# A nanobody against a VOC domain-containing protein

The starting design was a 121-residue nanobody that sat against a short helical stretch of its target, a VOC domain-containing protein from Actinomycetes, and reached onto the neighbouring strands and loops. Every structure and outcome here reflects a computed view of the interface, and none is a laboratory measurement.

Target sequence: MTPLIKFTDLYHTGIVVEDVDAAKAEYSDLTGVTWGPEGEVDMPVCLPDGPTTVSFRFAYTTQGPHHLELVRQIPGTLWTVSGPGQVHHLGYWCDDVEAASAELTRRGLPLCAKIGVDDPDAAAPFVIHQARTGAYVELVDAAMRPVIFGGQS

Starting nanobody: QVQLVESGGGLVQAGGSLRLSCAASGFISSIRLRHWYRQAPGKEREWVAAIHLKNGMTHYADSVKGRFTISRDNAKNTVYLQMNSLKPEDTAVYYCNVIRRGGSGDLEDYWGQGTQVTVSA

The two are predicted to dock like this:
């Protein structure tokens, strides 16, 4: 029996912050982590209110196999700063994002965002669902790994 | 088993063009993206471009945007890299790549043998 999401595919923890530069400096000071190139990109997304374009600013740690991701808050969206002691999302590599997302929906875990598409019916390389615990679960097409980490390495 | 075979490399003067091909065979039905990488002498392999085989979306490293174009011919299970305005720093062995699960269940890279591109000043 193959699990829907393989635990060893967990590759990043996402934290949404107000000040990315301050957060980078803090985690580097505390843990010695270094940061890859910052991404700043306008992307099509499908939110519950409909399709829109979102301007992401983000950075991943260079160290792995598990990465920390910092994302600048985006007012009016699910990318909001969490309360004390909270992270924003756990991100997993996924072989078939569309099939896994449909199964999460069937299990009652709502789809909160499709990222990388402007058509809500299109298969997206990134999706976010909300777990019953309240935390976000991000599924990322595993074939995107070189696009995410390889373009500046 | 996935098998990837690159071709189309060669020697070209700066400003010139080459078109690389990557033919895929074997167990390819689950492959969603095809990637090009390159490795210059003494450097680590670096990612260059990707194309999504179903929807045609493309992605490029900043160093090649506007000069390189990736495309596909799904009937031939082949992707192409059209390289224009070539520069000496584009000199490298170019590799085709896919990612899929290996026998261990871990994500693994699968590579072709590569094709040499040499750009003279």
């Amino acid at each position: 029996m193959t699990p829907l999401i393989k635990f060893t595919d967990l590759y990043h923890t996402g934290i949404v912050v107000e000040d990315v530069d301050a957060a980078k400096a803090e985690y580097s000071d505390l843990t010695g982590v270094t940061w890859g190139p910052e991404g700043e990109v306008d992307m099509p997304v499908c939110l519950p209110d409909g399709p829109t374009t979102v301007s992401f600013r983000f950075a991943y740690t260079t160290q792995g196999p598990h990465h920390l991701e910092l994302v600048r808050q985006i007012p009016g969206t699910l990318w909001t700063v969490s309360g004390p002691g909270q992270v924003h999302h756990l991100g997993y590599w996924c072989d078939d994002v569309e099939a896994a997302s449909a199964e999460l929906t069937r299990r009652g875990l709502p789809l909160c965002a499709k990222i990388g598409v402007d058509d809500p019916d299109a298969a997206a390389p990134f999706v976010i669902h909300q777990a019953r615990t309240g935390a976000y679960v991000e599924l990322v097409d595993a074939a995107m790994r070189p696009v995410i980490f390889g373009g500046q390495s | 088993q996935v098998q990837l075979v690159e071709s189309g490399g060669g020697l070209v003067q700066a400003g010139g063009s080459l078109r690389l091909s990557c033919a895929a065979s074997g167990f390819i039905s689950s492959i969603r993206l095809r990637h090009w990488y390159r490795q210059a002498p003494g450097k680590e392999r670096e990612w260059v471009a990707a194309i999504h085989l179903k929807n045609g979306m493309t992605h490029y490293a900043d160093s090649v945007k506007g000069r390189f174009t990736i495309s596909r011919d799904n009937a031939k299970n082949t992707v192409y890299l059209q390289m224009n305005s070539l520069k000496p720093e584009d000199t490298a062995v170019y590799y085709c790549n896919v990612i899929r699960r290996g026998g261990s269940g871990d994500l693994e890279d699968y590579w072709g043998q590569g094709t040499q591109v040499t750009v003279s000043a």

Residues are numbered sequentially along each chain, without an antibody scheme. The binder's His35, Tyr37, Trp47 and Ile99 gathered around target Pro146, and His35 also hydrogen-bonded to the backbone of target Ala143. Binder Leu107 lay against target Trp93 and Ala142. Nearby, binder Arg32 formed a salt bridge with target Asp141, and binder Arg101 did so with target Asp9 and Asp95.

Each round mutated the best design so far, called the parent, and was judged against it.

## Around the target helix and its acidic flank

Round 1 made M57F and I99L, and predicted binding went down. Binder Phe57 reached target Pro44, Gly116 and Val117, where methionine had only grazed Gly116, while Leu99 kept the contact with target Pro146. These contacts did not explain the loss.

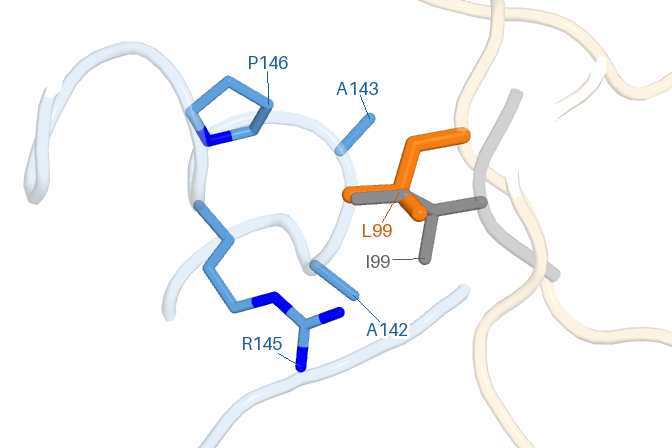
I99L beside target Ala143 and Pro146, with the old side chain gray, the new one orange and target residues blue. The close-ups each come from a single predicted structure, whose polar contacts are dashed; the discussion ignores those that don't recur across predictions.

With I99E and R101Y in round 2, the binder was expected to bind far less tightly. It could not be placed reliably on the target. Putting a charge against target Pro146 and removing the arginine's salt bridges were both plausible costs.

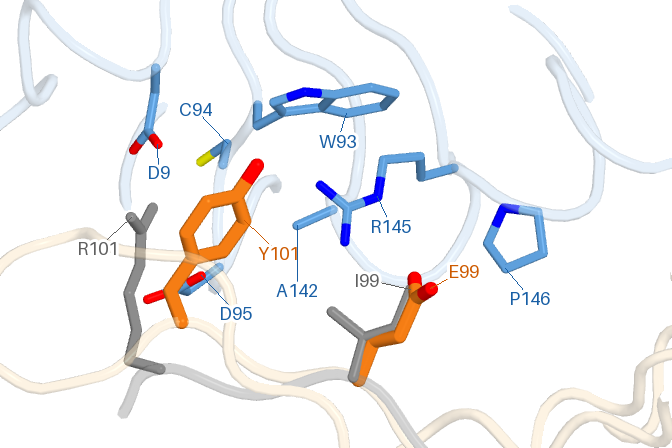
R101Y and I99E laid onto the parent's pose, near target Asp9, Asp95 and Pro146.

The H35M variant of round 3 was a weaker predicted binder than the parent, and its placement was uncertain. Methionine cannot reproduce histidine's hydrogen bond to the backbone of target Ala143, which suggested that this bond helped seat the nanobody.

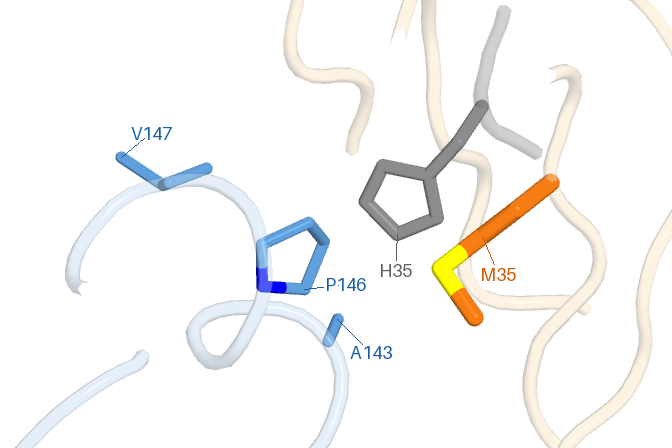
H35M beside target Ala143, Pro146 and Val147.

In round 4, the computed outcome of H59E, R101F and L107D was a large loss of binding. No dependable complex emerged. Acids replaced side chains that had rested on target Val147, Trp93 and Ala142, and a positive charge vanished beside the target's aspartates. Any of these could have hurt.

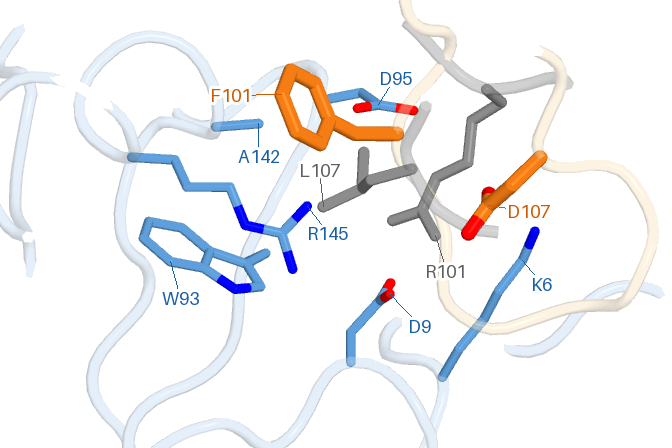
R101F and L107D near target Asp9, Trp93, Asp95 and Ala142.

Following L33R, A50I and L107I in round 5, the target was predicted to be bound far worse than by the parent. The binding arrangement was unresolved. Larger residues at binder positions 33 and 50 may have crowded the target helix at Ala143 and Val147, although the reshaped residue 107 could also have contributed.

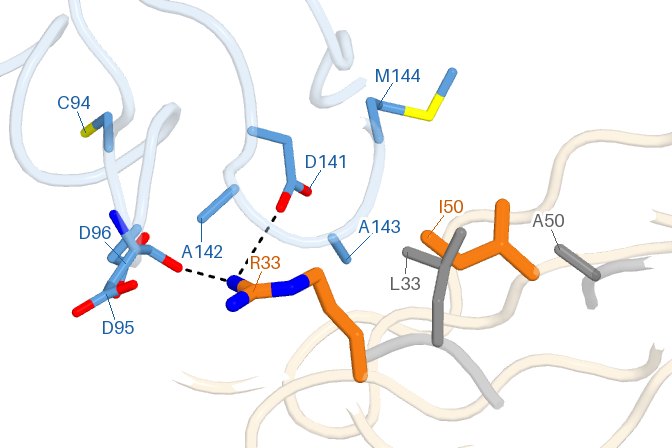
L33R and A50I with target Asp141, Ala143 and Met144.

Round 6 made H35Y, H59L and G105Y, and modelled binding fell sharply. With no trustworthy pose, the cause stayed open. Tyrosine may have been too large for the histidine's place against the helix, or may have restricted the CDR3 backbone where glycine had bonded to target Lys6.

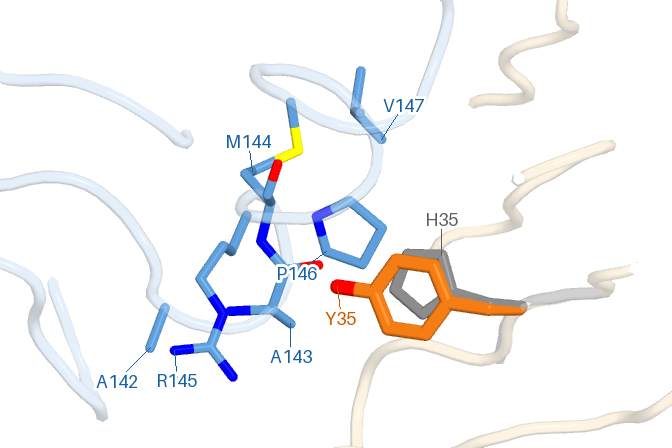
H35Y laid onto the parent's pose, against target Ala143, Pro146 and Val147.

## CDR2 and CDR3 on either side of the helix

With N55S, I99L and L107W in round 7, the binder was expected to bind far more tightly, and this variant became the parent. Binder Trp107 kept leucine's contacts with target Trp93 and Ala142 and added Arg145. A broad indole ring suits both an aromatic neighbour and the flat face of an arginine.

Binder Leu99 now touched target Ala143 as well as Pro146, and Ser55 brushed target loops that asparagine had not steadily reached. Elsewhere, binder His52 gained target Ala123 and Pro125, while Arg101 lost target Asp95. Tryptophan was an attractive explanation, but the round could not separate the three mutations.

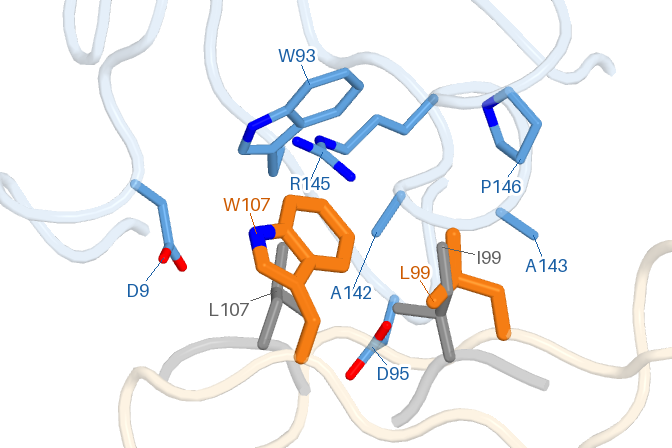
L107W and I99L with target Trp93, Ala142, Arg145 and Pro146.

The H35L and H52V variant of round 8 was a much weaker predicted binder than its parent. It found no convincing position on the target. The aliphatic replacements gave up the hydrogen bond to target Ala143 and probably the ring packing against target Ala123 and Pro125.

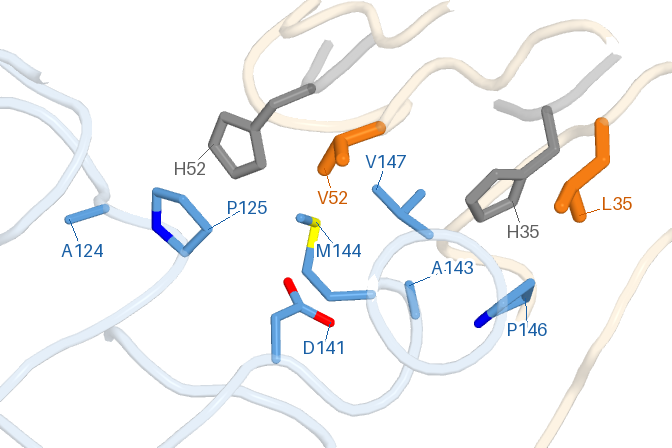
H52V and H35L near target Pro125, Ala143 and Pro146.

In round 9, the computed outcome of M57F alone was a gain in binding, and the mutation was kept. Methionine had touched target Met43 and Gly116. Phenylalanine held both and added Pro125 and Met144, apparently filling this nonpolar patch better. Binder Arg101 also regained its salt bridge to target Asp95. The same mutation had been part of a loss in round 1, so its value probably depended on the surrounding binder residues.

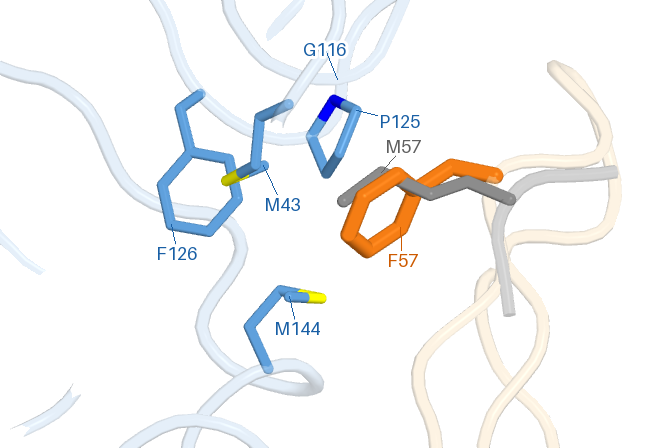
M57F among target Met43, Gly116, Pro125, Phe126 and Met144.

## CDR1 against the helix

Following L33V and D106E in round 10, the target was predicted to be bound better, and both mutations were carried forward. Binder Val33 kept target Ala143 and Met144 but no longer touched Asp141, and binder His52 gained target Met144. Residue 106 had no lasting contact before or after. The shorter valine may have eased the fit beside a charged group, though neither mutation was tested alone.

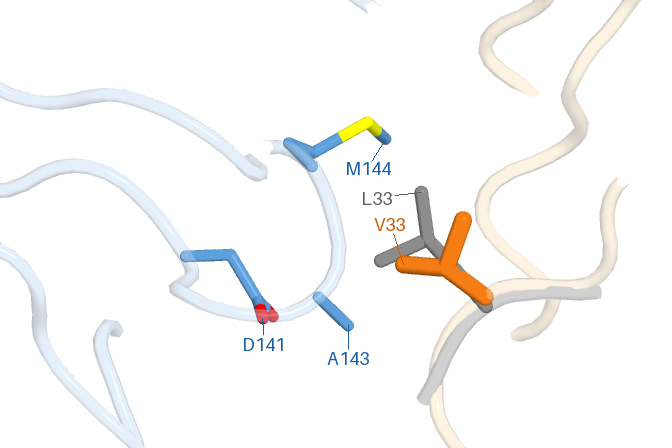
L33V beside target Asp141, Ala143 and Met144.

Round 11 made H35V, and predicted binding went down. Valine still lay against target Pro146 but lost the hydrogen bond to target Ala143, and new contacts elsewhere did not compensate. Together with H35M, this suggested that nonpolar packing was not enough at this position.

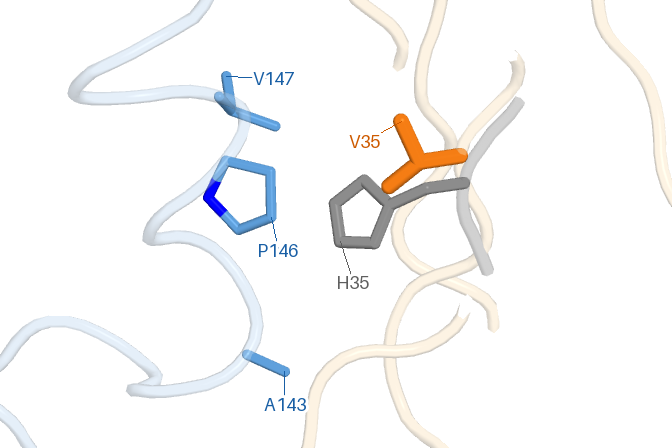
H35V next to target Ala143, Pro146 and Val147.

## The acidic patch and the CDR2 edge

With R32L in round 12, the binder was expected to bind less tightly. Arginine had formed salt bridges with target Asp95 and Asp141 and a hydrogen bond to the Asp95 backbone. Leucine merely grazed Asp141, and binder Arg101 lost its hold on Asp95 as well. The site appeared to need both reach and positive charge.

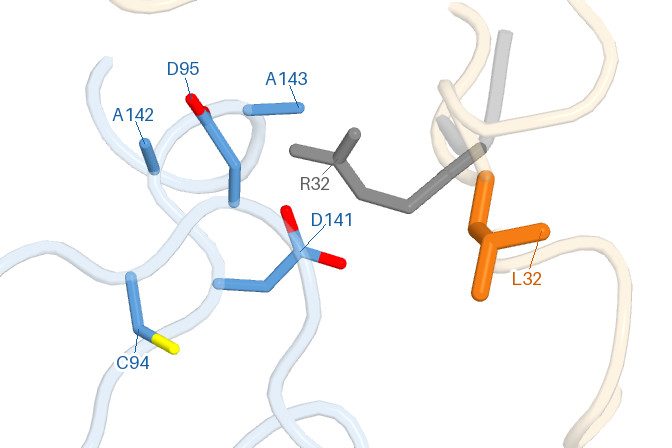
R32L near target Asp95 and Asp141.

The L53T and R101L variant of round 13 was a weaker predicted binder than the parent. Binder residue 53 made no steady contact in either form. Leu101 retained target Ala142 but lost the salt bridges to Asp9 and Asp95, which was the likelier cause.

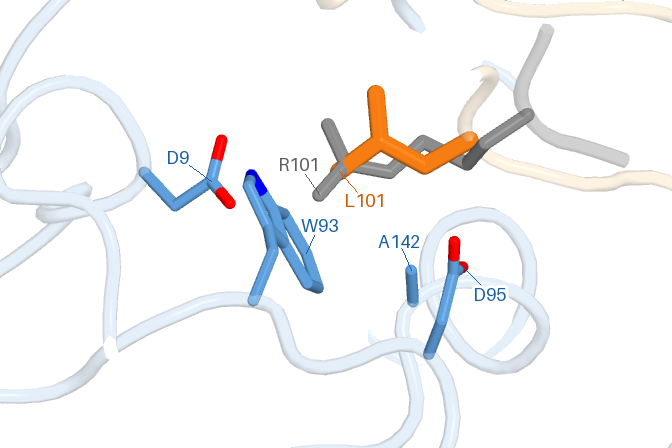
R101L with target Asp9, Trp93, Asp95 and Ala142.

In round 14, the computed outcome of R101S was a loss of binding. Serine only just reached target Asp95, giving up the salt bridges and the packing on target Ala142. This single mutation isolated the arginine's contribution, which earlier rounds had only implied.

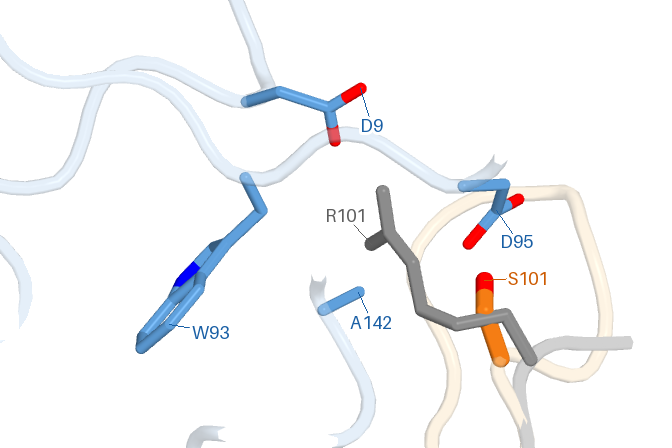
R101S facing target Asp9, Asp95 and Ala142.

Following S55L and L99P in round 15, the target was predicted to be bound far worse. The nanobody had no well-defined placement. Proline may have distorted the base of CDR3, where leucine had met target Pro146, and Leu55 may have been too bulky beside target Val117, Ala123 and Pro125.

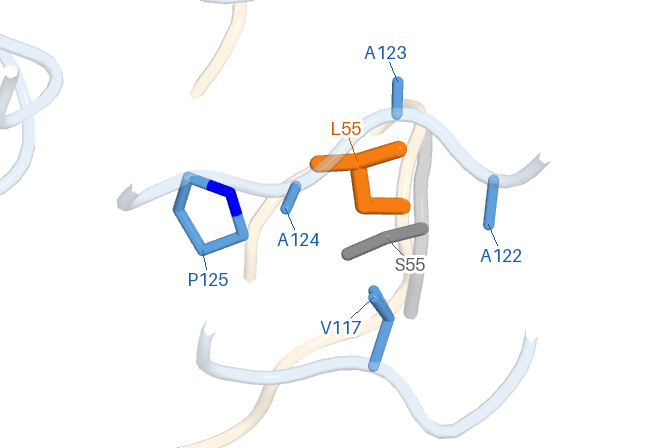
S55L laid onto the parent's pose, near target Val117, Ala123 and Pro125.

Round 16 made V33I, K54R and R101F, and modelled binding went down. Binder Ile33 restored contact with target Asp141, and Arg54 kept lysine's salt bridge to target Glu98. Phe101 lay against target Asp9, Trp93, Asp95 and Ala142 but could not pair with the acids. Broader packing seemed a poor trade for complementary charge.

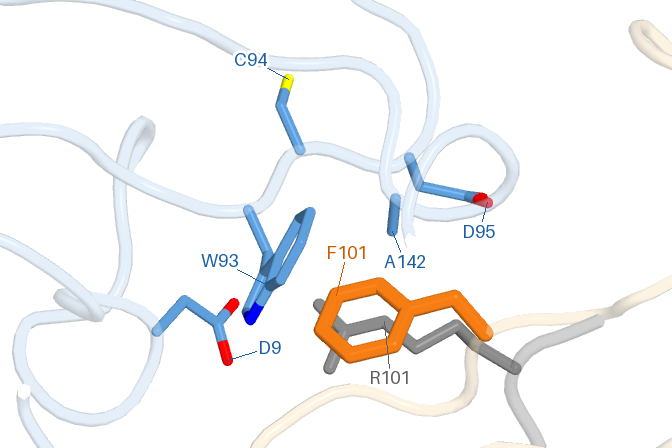
R101F among target Asp9, Trp93, Asp95 and Ala142.

With S55V, R101F and W107M in round 17, the binder was expected to bind far less tightly. Phe101 again lacked the salt bridges, and Met107 kept target Arg145 but lost Trp93 and Ala142. Val55 settled on target Ala123, while binder His52 lost target Pro125 and Met144. Poorer packing in both CDR2 and CDR3 plausibly compounded the missing charge.

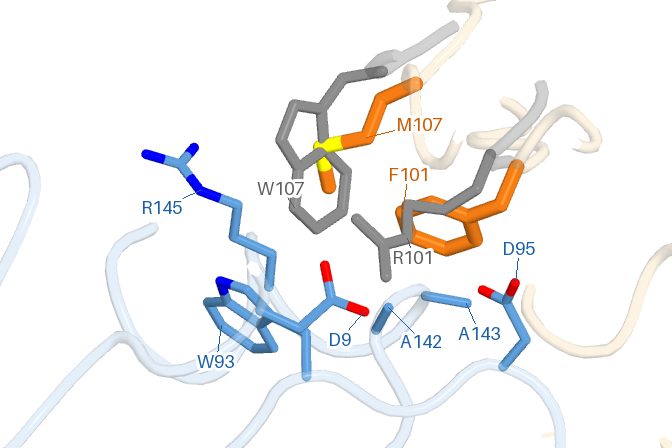
R101F and W107M near target Trp93, Asp95, Ala142 and Arg145.

## The interface as a whole

The best design was the one made in round 10. It carried L33V, N55S, M57F, I99L, D106E and L107W, and was predicted to bind far better than the start, with a confidently modelled interface.

Final nanobody: QVQLVESGGGLVQAGGSLRLSCAASGFISSIRVRHWYRQAPGKEREWVAAIHLKSGFTHYADSVKGRFTISRDNAKNTVYLQMNSLKPEDTAVYYCNVLRRGGSGEWEDYWGQGTQVTVSA

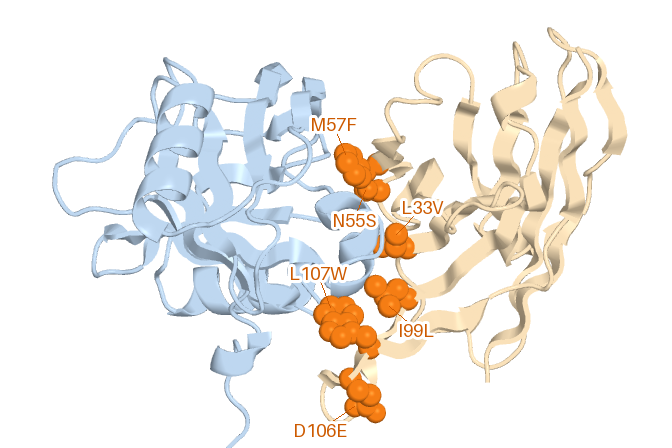
The final complex, with the target pale blue, the binder pale orange and the mutated side chains as orange spheres.

At the target helix, the predictions favored histidine at binder position 35 for its hydrogen bond to target Ala143, with binder Tyr37, Trp47 and Leu99 enclosing target Pro146. At the acidic patch of target Asp9, Asp95 and Asp141, they favored arginines at binder positions 32 and 101.

They also favored aromatic side chains on the flanks: binder Phe57 against target Met43, Pro125 and Met144, and binder Trp107 against target Trp93, Ala142 and Arg145. That tryptophan, like the compact Val33 and small Ser55, was supported only in combination with other mutations.

The predictions argued against replacing binder His35 or making either arginine neutral. Less certainly, since these changes came in groups, they argued against acids facing the nonpolar surfaces, proline at binder position 99 and extra bulk at positions 33, 50 and 55.